Engineer: The target is a histidine phosphotransferase from a Flavobacteriaceae bacterium, possibly just one domain of it, and the binder is an antibody Fv.

Target sequence: MAYDLKQVEELADGDNEFKVTLVKAFVEEIPQDIQALEEAVNTKDHALTYQMAHKMKPNFMMFGRSDLMLLALSIEKRGKAEESFDEIAESFKELKAQTSLMIKAIVADFSF

Starting design: VH: EVQLVESGGGLIQPGGSLRLSCAASGLTLSDYYMHWVRQAPGKGLEWVSVLGPAGGTAYADSVKGRFTISRNNSKNTLYLQMNSLRAEDTAIYYCAREDNGALDSWGQGTLVTVSS VL: DIQMTQSPSSVSASVGDRVTITCRASQGIDKVLAWYQQKPGKAPQLLIYAADNLQSGVPPRFSGSGSGTDFTLTITSLQPEDFASYYCQQSYDMVSLTFGGGTKVEIK

Folding the sequences together gives this model.
Amino acid sequence: MAYDLKQVEELADGDNEFKVTLVKAFVEEIPQDIQALEEAVNTKDHALTYQMAHKMKPNFMMFGRSDLMLLALSIEKRGKAEESFDEIAESFKELKAQTSLMIKAIVADFSF
Amino acid sequence: EVQLVESGGGLIQPGGSLRLSCAASGLTLSDYYMHWVRQAPGKGLEWVSVLGPAGGTAYADSVKGRFTISRNNSKNTLYLQMNSLRAEDTAIYYCAREDNGALDSWGQGTLVTVSS
Amino acid sequence: DIQMTQSPSSVSASVGDRVTITCRASQGIDKVLAWYQQKPGKAPQLLIYAADNLQSGVPPRFSGSGSGTDFTLTITSLQPEDFASYYCQQSYDMVSLTFGGGTKVEIK
């Protein structure tokens, strides 16, 4: 599945307006985070790379994408360990692609 | 260094109310999913409640309708308002920060005893 | 709710022993599982996150493995300070965390 709202719905506790607010915030925030992470990777900034990858993980989890959370975790760990940007960039390319597909699905489903 | 310090526990009769506080330093509470977890004497760990960065809340079924999680951002303090207390609510109550899908920082806990 | 079944409930062991603790989830949770150590009268402390990632400051004799439903915590050479209770915990559902029942590791 491209995403899952079970956790968001629990946090909204039956308040559909609040649910839509949470979802809208996600689709506005994540593209900005991806852009910031991309800039960190392109400039080979290890510290900013792991900080941005770290920031993104809860949102992936909340939308049922534990696979993307784990992928972001791998980028974070490699950034913290100051590993090669060849491997970091490869993982980031996959993260960006999957995040784009997820955002498109949400935007379509909510008619944003 | 992250520190979480709980307070507000004590002895209370069934049906009573208490408010627990968790003062945080070294982190901004509103950036994290923050949890309350309890442990009855001699028993295991039981999740109680969560408050998310955007203000969403969730509760264990055993406390829904009786407990309320909240925070004061200017004081960087998390709260648990406990109403209609029962003997089975007797426990040490911990606040904890979630990071990496795990509770990576815990307070030392505050004891709540519900007894006649 | 995602039920976490932890075994054994206790184990009696000597310094230097290898100890293995298992945890089973009632549904797939990917690798979103943590392990905690708790000493008497103290708060729990995180050992392992995301099934197999060692928390900073945790000795390398601790290791975690597993994915899906079956998870293992291993202590490869038990030390005196490792006599404690251990808990697994899923946060695959971040708004309804659940813990295993715990394992008490005691000195033989």

How does the antibody sit?

Analyst: All structures and outcomes here are computed predictions, untested by experiment. H: and L: mark the antibody's heavy and light chains, numbered sequentially along each, and residues without a prefix belong to the target.

The site is helical. H:Y33 and L:M94 cover a nonpolar patch formed by P58, M61 and M62. L:V95 lies against Q7, E10 and L11, while L:K31 meets L70 and L:Y49 meets L73. Hydrogen bonds link H:N100 to K57, L:D30 to S66, L:N53 to K77, and the backbones of L:Y92 and L:M94 to Q7. Salt bridges join H:K64 to E10 and L:D93 to K6.

Engineer: Would H:Y33D with L:Y49F bind any differently from this baseline?

Analyst: Yes, far more weakly in the prediction, with no reliable placement on the target. H:Y33 in CDR-H1 covers P58 and M62, and aspartate brings a charge to that greasy surface. The framework swap L:Y49F keeps a ring for L73 and removes only the hydroxyl. The aspartate seems the likelier cause, but this variant cannot separate them.

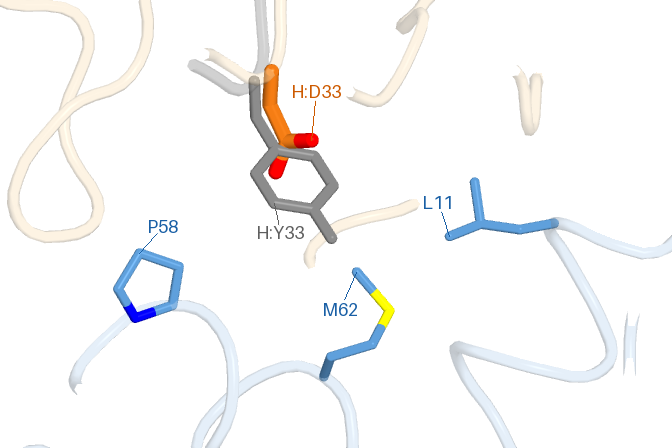
H:Y33D near L11, P58 and M62, with the old side chain gray, the new one orange and target residues blue. In every panel, a dashed line is a polar contact in that particular model; the text counts only contacts that most of the models share.

Engineer: Do H:T57M and H:D99Q cost us any binding?

Analyst: Yes, the predicted loss is large, and the docking becomes uncertain. In the baseline, H:T57 in CDR-H2 only brushes E10 and L11, and H:D99 in CDR-H3 grazes the target's H54. Both replacements are longer, and one removes a charge, but such faint contacts do not explain the result.

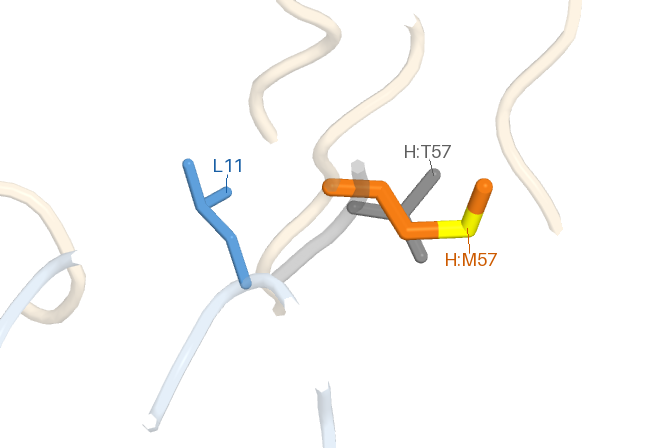
H:T57M near L11, with the variant overlaid on the earlier design's pose.

Engineer: Gain, loss or no change from H:D99Q alone?

Analyst: A large predicted loss, again without a dependable pose. This swap is enough to account for the previous result, leaving H:T57M unjudged. Since the aspartate hardly reaches H54, it may matter for the shape of its own loop.

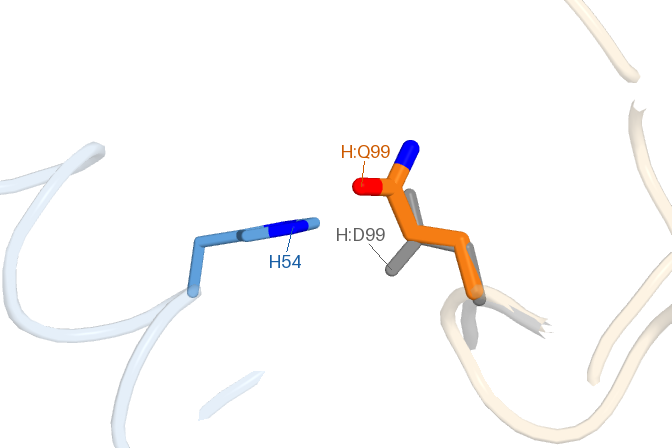
H:D99Q beside the target's H54, superimposed on the earlier pose.

Engineer: Would L:N53E with L:Y92N change binding?

Analyst: Yes, it is predicted to be much weaker, and the model cannot settle on an arrangement. L:N53 in CDR-L2 hydrogen-bonds to K77, which could in principle welcome a glutamate. L:Y92 in CDR-L3 rests against S66 and bonds to Q7 through its backbone. Asparagine could keep that bond but lacks the ring's broad surface. Either swap could be responsible.

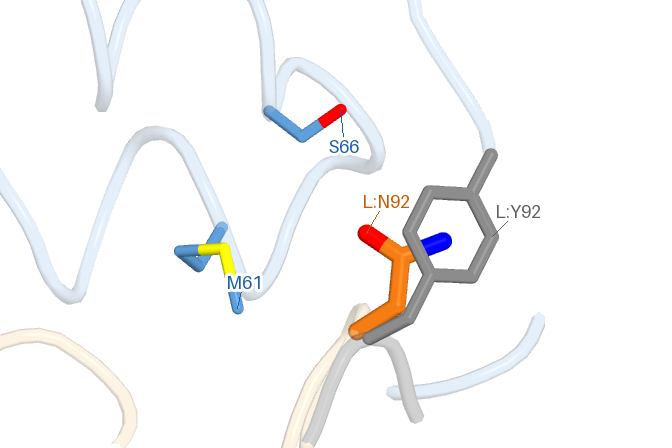
L:Y92N with M61 and S66, shown on the earlier pose.

Engineer: Is there a cost to L:D30A with L:A50S?

Analyst: Yes, a heavy predicted one, with no trustworthy docking. Alanine cannot make the side-chain hydrogen bond that L:D30 in CDR-L1 offers S66. Serine in CDR-L2 adds a hydroxyl where L:A50 skims the nonpolar L70 and L73. Both plausibly hurt, in unknown shares.

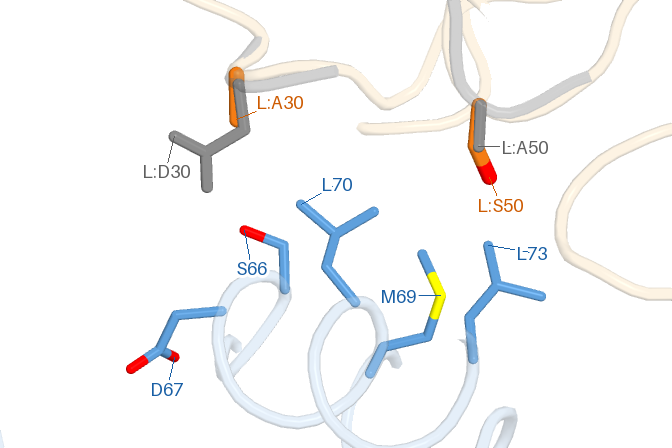
L:D30A and L:A50S near S66, D67, M69, L70 and L73, overlaid on the earlier pose.

Engineer: Gain, loss or no change from H:D99N with L:Y49H?

Analyst: A large computed loss, and the pose is unresolved. Asparagine keeps the aspartate's size near H54 but drops its charge, while histidine gives L73 a smaller, more polar ring. The glutamine result makes H:D99 a suspect, without clearing L:Y49H.

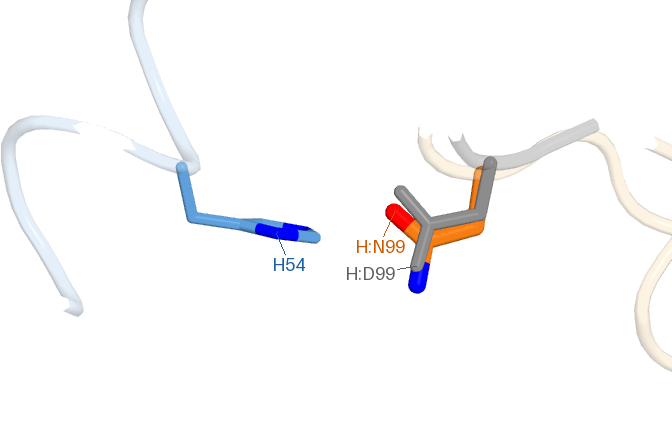
H:D99N next to the target's H54, placed on the earlier pose.

Engineer: Would H:Y33I with L:Y49W bind differently?

Analyst: Yes, the model expects far weaker binding and finds no convincing fit. Isoleucine is nonpolar enough for P58 and M62, but is shorter than tyrosine and branches near the backbone. Tryptophan is a bulkier partner for L73. Shape may matter at either site, beyond hydrophobicity alone.

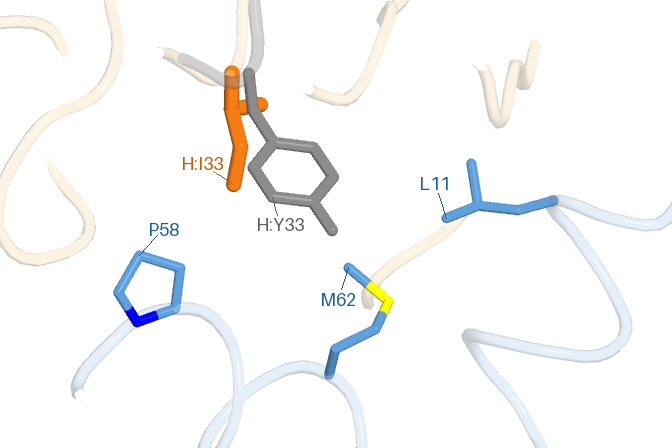
H:Y33I with L11, P58 and M62, superimposed on the earlier pose.

Engineer: Does H:N100M cost us anything?

Analyst: Yes, a great deal of predicted binding, along with any clear placement. This CDR-H3 asparagine hydrogen-bonds to K57, and methionine is a poor substitute for its amide. As a lone swap, it suggests this spot needs a polar partner.

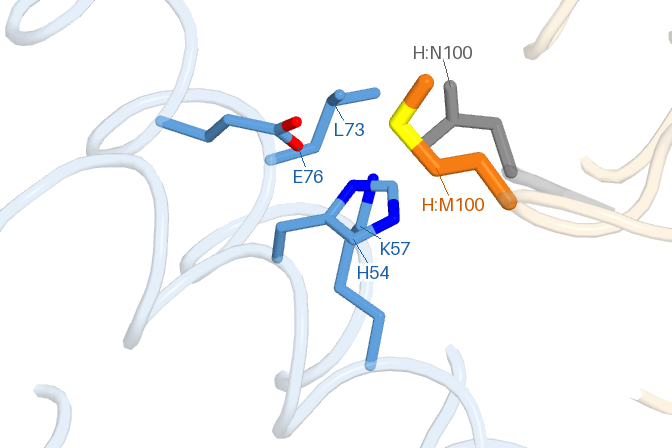
H:N100M among the target's H54, K57, L73 and E76, shown on the earlier pose.

Engineer: Gain, loss or no change from H:A54K?

Analyst: A large predicted gain, so it becomes the baseline. The CDR-H2 alanine only just reaches F18 and L22. Lysine lays its hydrocarbon stem along L22 and A25 and forms a salt bridge with E29. It probably works because it matches both a nonpolar stretch and the acid beyond it.

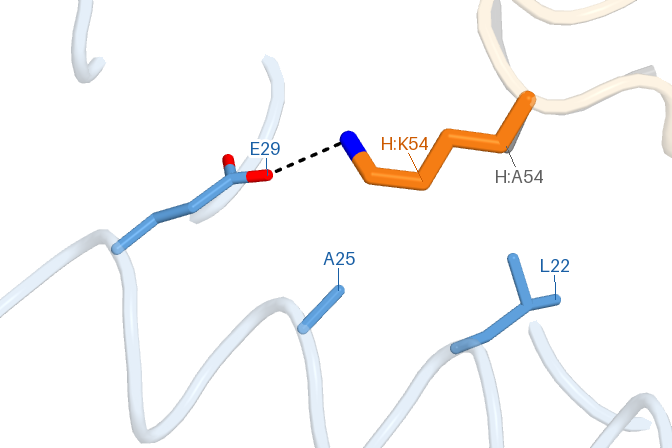
H:A54K with L22, A25 and E29.

Engineer: Would adding H:G56L make a difference?

Analyst: Yes, modelled binding is far weaker, with no credible pose. This CDR-H2 glycine lightly touches L11 and F18, which should suit leucine chemically. There may be no room for a side chain, or the loop may need a backbone turn that glycine makes easily.

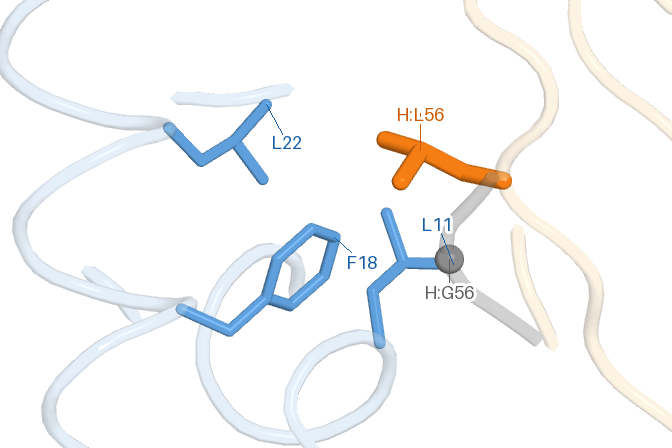
H:G56L near L11, F18 and L22.

Engineer: Do L:D30N and L:D93N cost us binding?

Analyst: No, they bring a predicted gain, and both join the baseline. L:N30 keeps the hydrogen bond to S66 and adds contact with L70, while the nearby L:V32 now meets M61. In CDR-L3, L:D93 only grazes Q7 by this stage, and asparagine does the same. Shedding negative charge may help near the target's acidic D67 and E10, but neither swap can be credited separately.

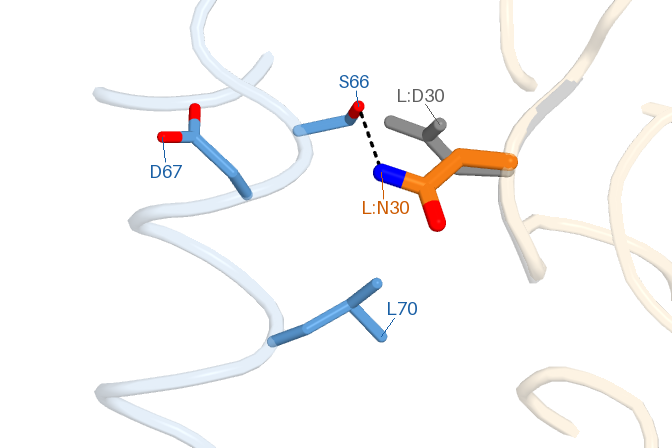
L:D30N with S66, D67 and L70.

Engineer: Gain, loss or no change from L:M94W?

Analyst: A large predicted loss. The CDR-L3 methionine nestles against M61 and M62 while its backbone bonds to Q7. Tryptophan touches Q7, P58, M61 and M62, but the hydrogen bond disappears. The rigid ring may push the backbone out of position, so wider contact need not mean a better fit.

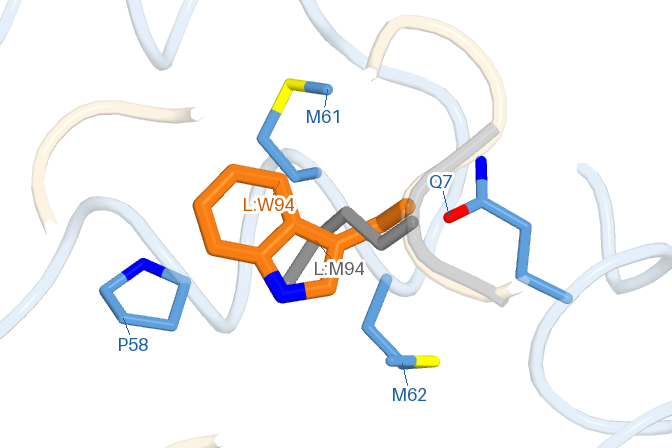
L:M94W against Q7, P58, M61 and M62.

Engineer: Would L:M94D bind differently from the baseline?

Analyst: Yes, far more weakly by prediction, and its position on the target is uncertain. Aspartate replaces a flexible nonpolar contact with a short, charged group beside M61 and M62. Burying that charge is probably costly.

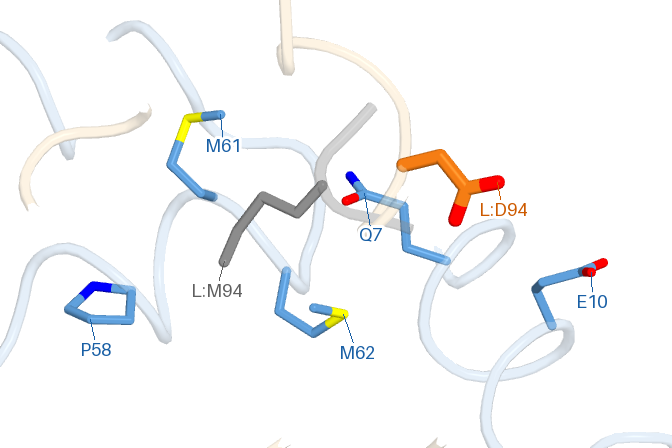
L:M94D near Q7, E10, P58, M61 and M62, overlaid on the earlier pose.

Engineer: Do we pay anything for H:D99W with L:N53L?

Analyst: Yes, predicted binding falls, though less drastically. Tryptophan makes fuller contact with H54 than aspartate does. Leucine lies against L73 and K77 but gives up the asparagine's hydrogen bond to K77. The added nonpolar contact apparently fails to repay the polar groups removed, though the blame cannot be divided.

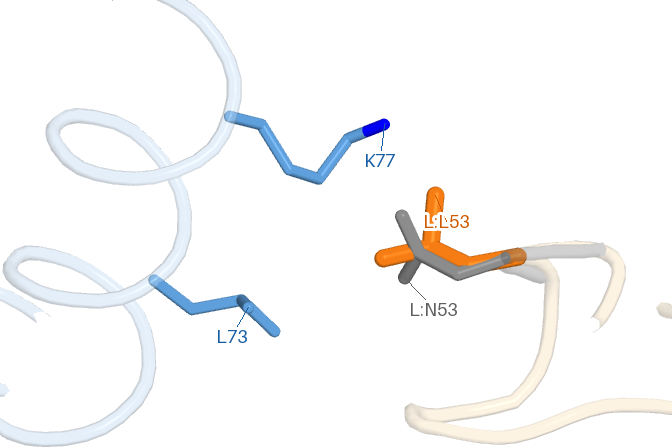
L:N53L beside L73 and K77.

Engineer: Gain, loss or no change from H:G101M?

Analyst: A predicted gain, and it is carried forward. The CDR-H3 glycine has no consistent contact, whereas methionine reaches K57, P58, M61 and M69. H:N100 also gains a hydrogen bond to H54, while H:Y33 lets go of P58 and L:Y49 of L73. A flexible nonpolar chain seems to fill vacant space well enough to outweigh those losses.

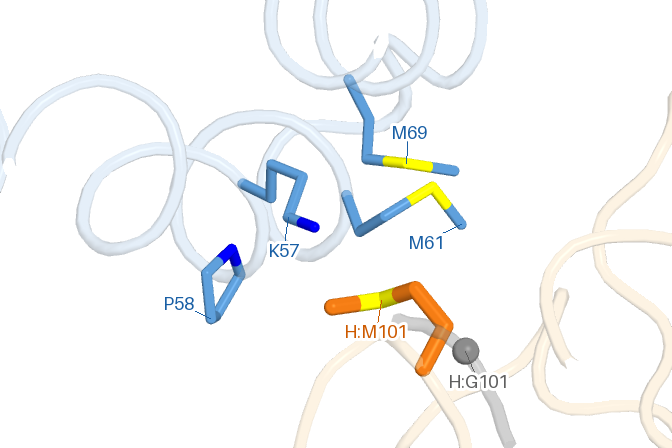
H:G101M among K57, P58, M61 and M69.

Engineer: Would H:A58H alter binding?

Analyst: No, it is predicted to be essentially the same, so the baseline stands. The CDR-H2 alanine brushes E10 and L11. Histidine leans on E10 without forming a hydrogen bond or salt bridge, and that contact seems to add little.

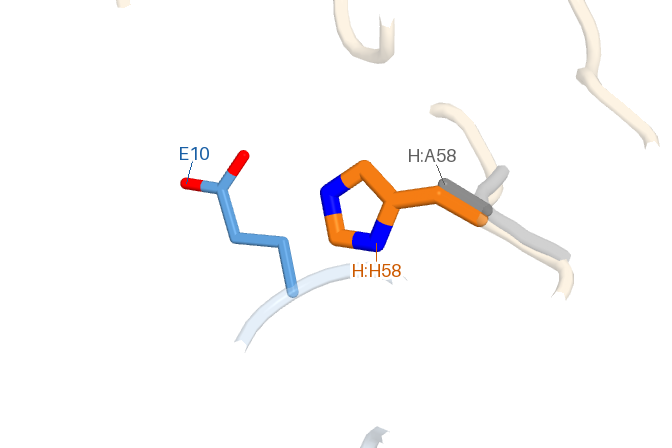
H:A58H next to E10.

Engineer: Do H:Y33L and L:M94I cost us anything?

Analyst: Yes, predicted binding drops. Leucine loses the tyrosine's contact with M62. Isoleucine keeps the backbone bond to Q7 and still meets M61 and M62, but misses P58, which L:M94 reaches in the current baseline. Both replacements seem too short for this patch, though their effects are not separated.

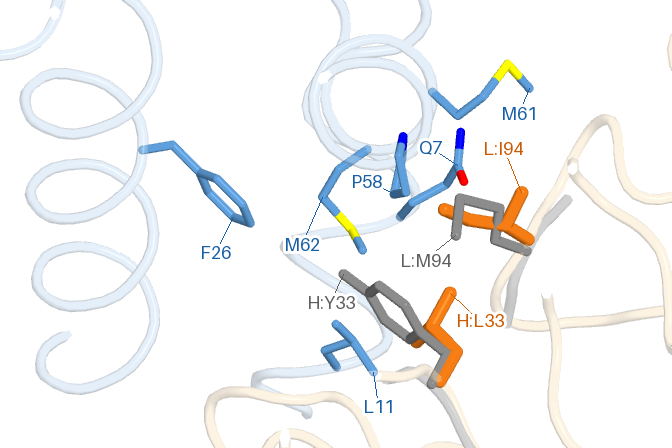
L:M94I and H:Y33L with Q7, L11, F26, P58, M61 and M62.

Engineer: Which design comes out best overall?

Analyst: The one carrying H:A54K, H:G101M, L:D30N and L:D93N. It is predicted to bind far better than the start, and its interface is modelled with confidence.

Final design: VH: EVQLVESGGGLIQPGGSLRLSCAASGLTLSDYYMHWVRQAPGKGLEWVSVLGPKGGTAYADSVKGRFTISRNNSKNTLYLQMNSLRAEDTAIYYCAREDNMALDSWGQGTLVTVSS VL: DIQMTQSPSSVSASVGDRVTITCRASQGINKVLAWYQQKPGKAPQLLIYAADNLQSGVPPRFSGSGSGTDFTLTITSLQPEDFASYYCQQSYNMVSLTFGGGTKVEIK

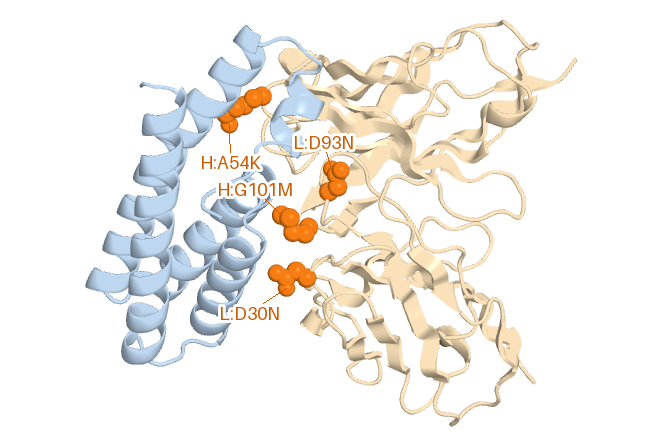
The whole final complex, with the target pale blue, the binder pale orange and side chains that differ from the start as orange spheres.

Engineer: So what does this target want from a binder?

Analyst: The predictions favor well-fitted nonpolar side chains over P58, M61, M62 and M69. Flexible methionines at H:101 and L:94 cover this patch, helped by H:Y33, L:V32 and L:V95. Toward L22, A25 and E29, they favor a long, positively charged residue, as H:K54 provides.

Around that core, they favor keeping small polar partners: H:D99 and H:N100 for H54, H:N100 also for K57, L:N30 for S66 and L:N53 for K77, along with the L:M94 backbone bond to Q7. The neutral pair L:N30 and L:N93 is preferred to the aspartates.

They argue against charge or a bulky ring at L:94, leucine in place of H:G56, glutamine at H:99 and methionine at H:100. Changes to the tyrosines H:Y33, L:Y49 and L:Y92 also look risky, though those appear only in paired swaps. Added bulk is favored where it fills open space and leaves the existing hydrogen bonds intact.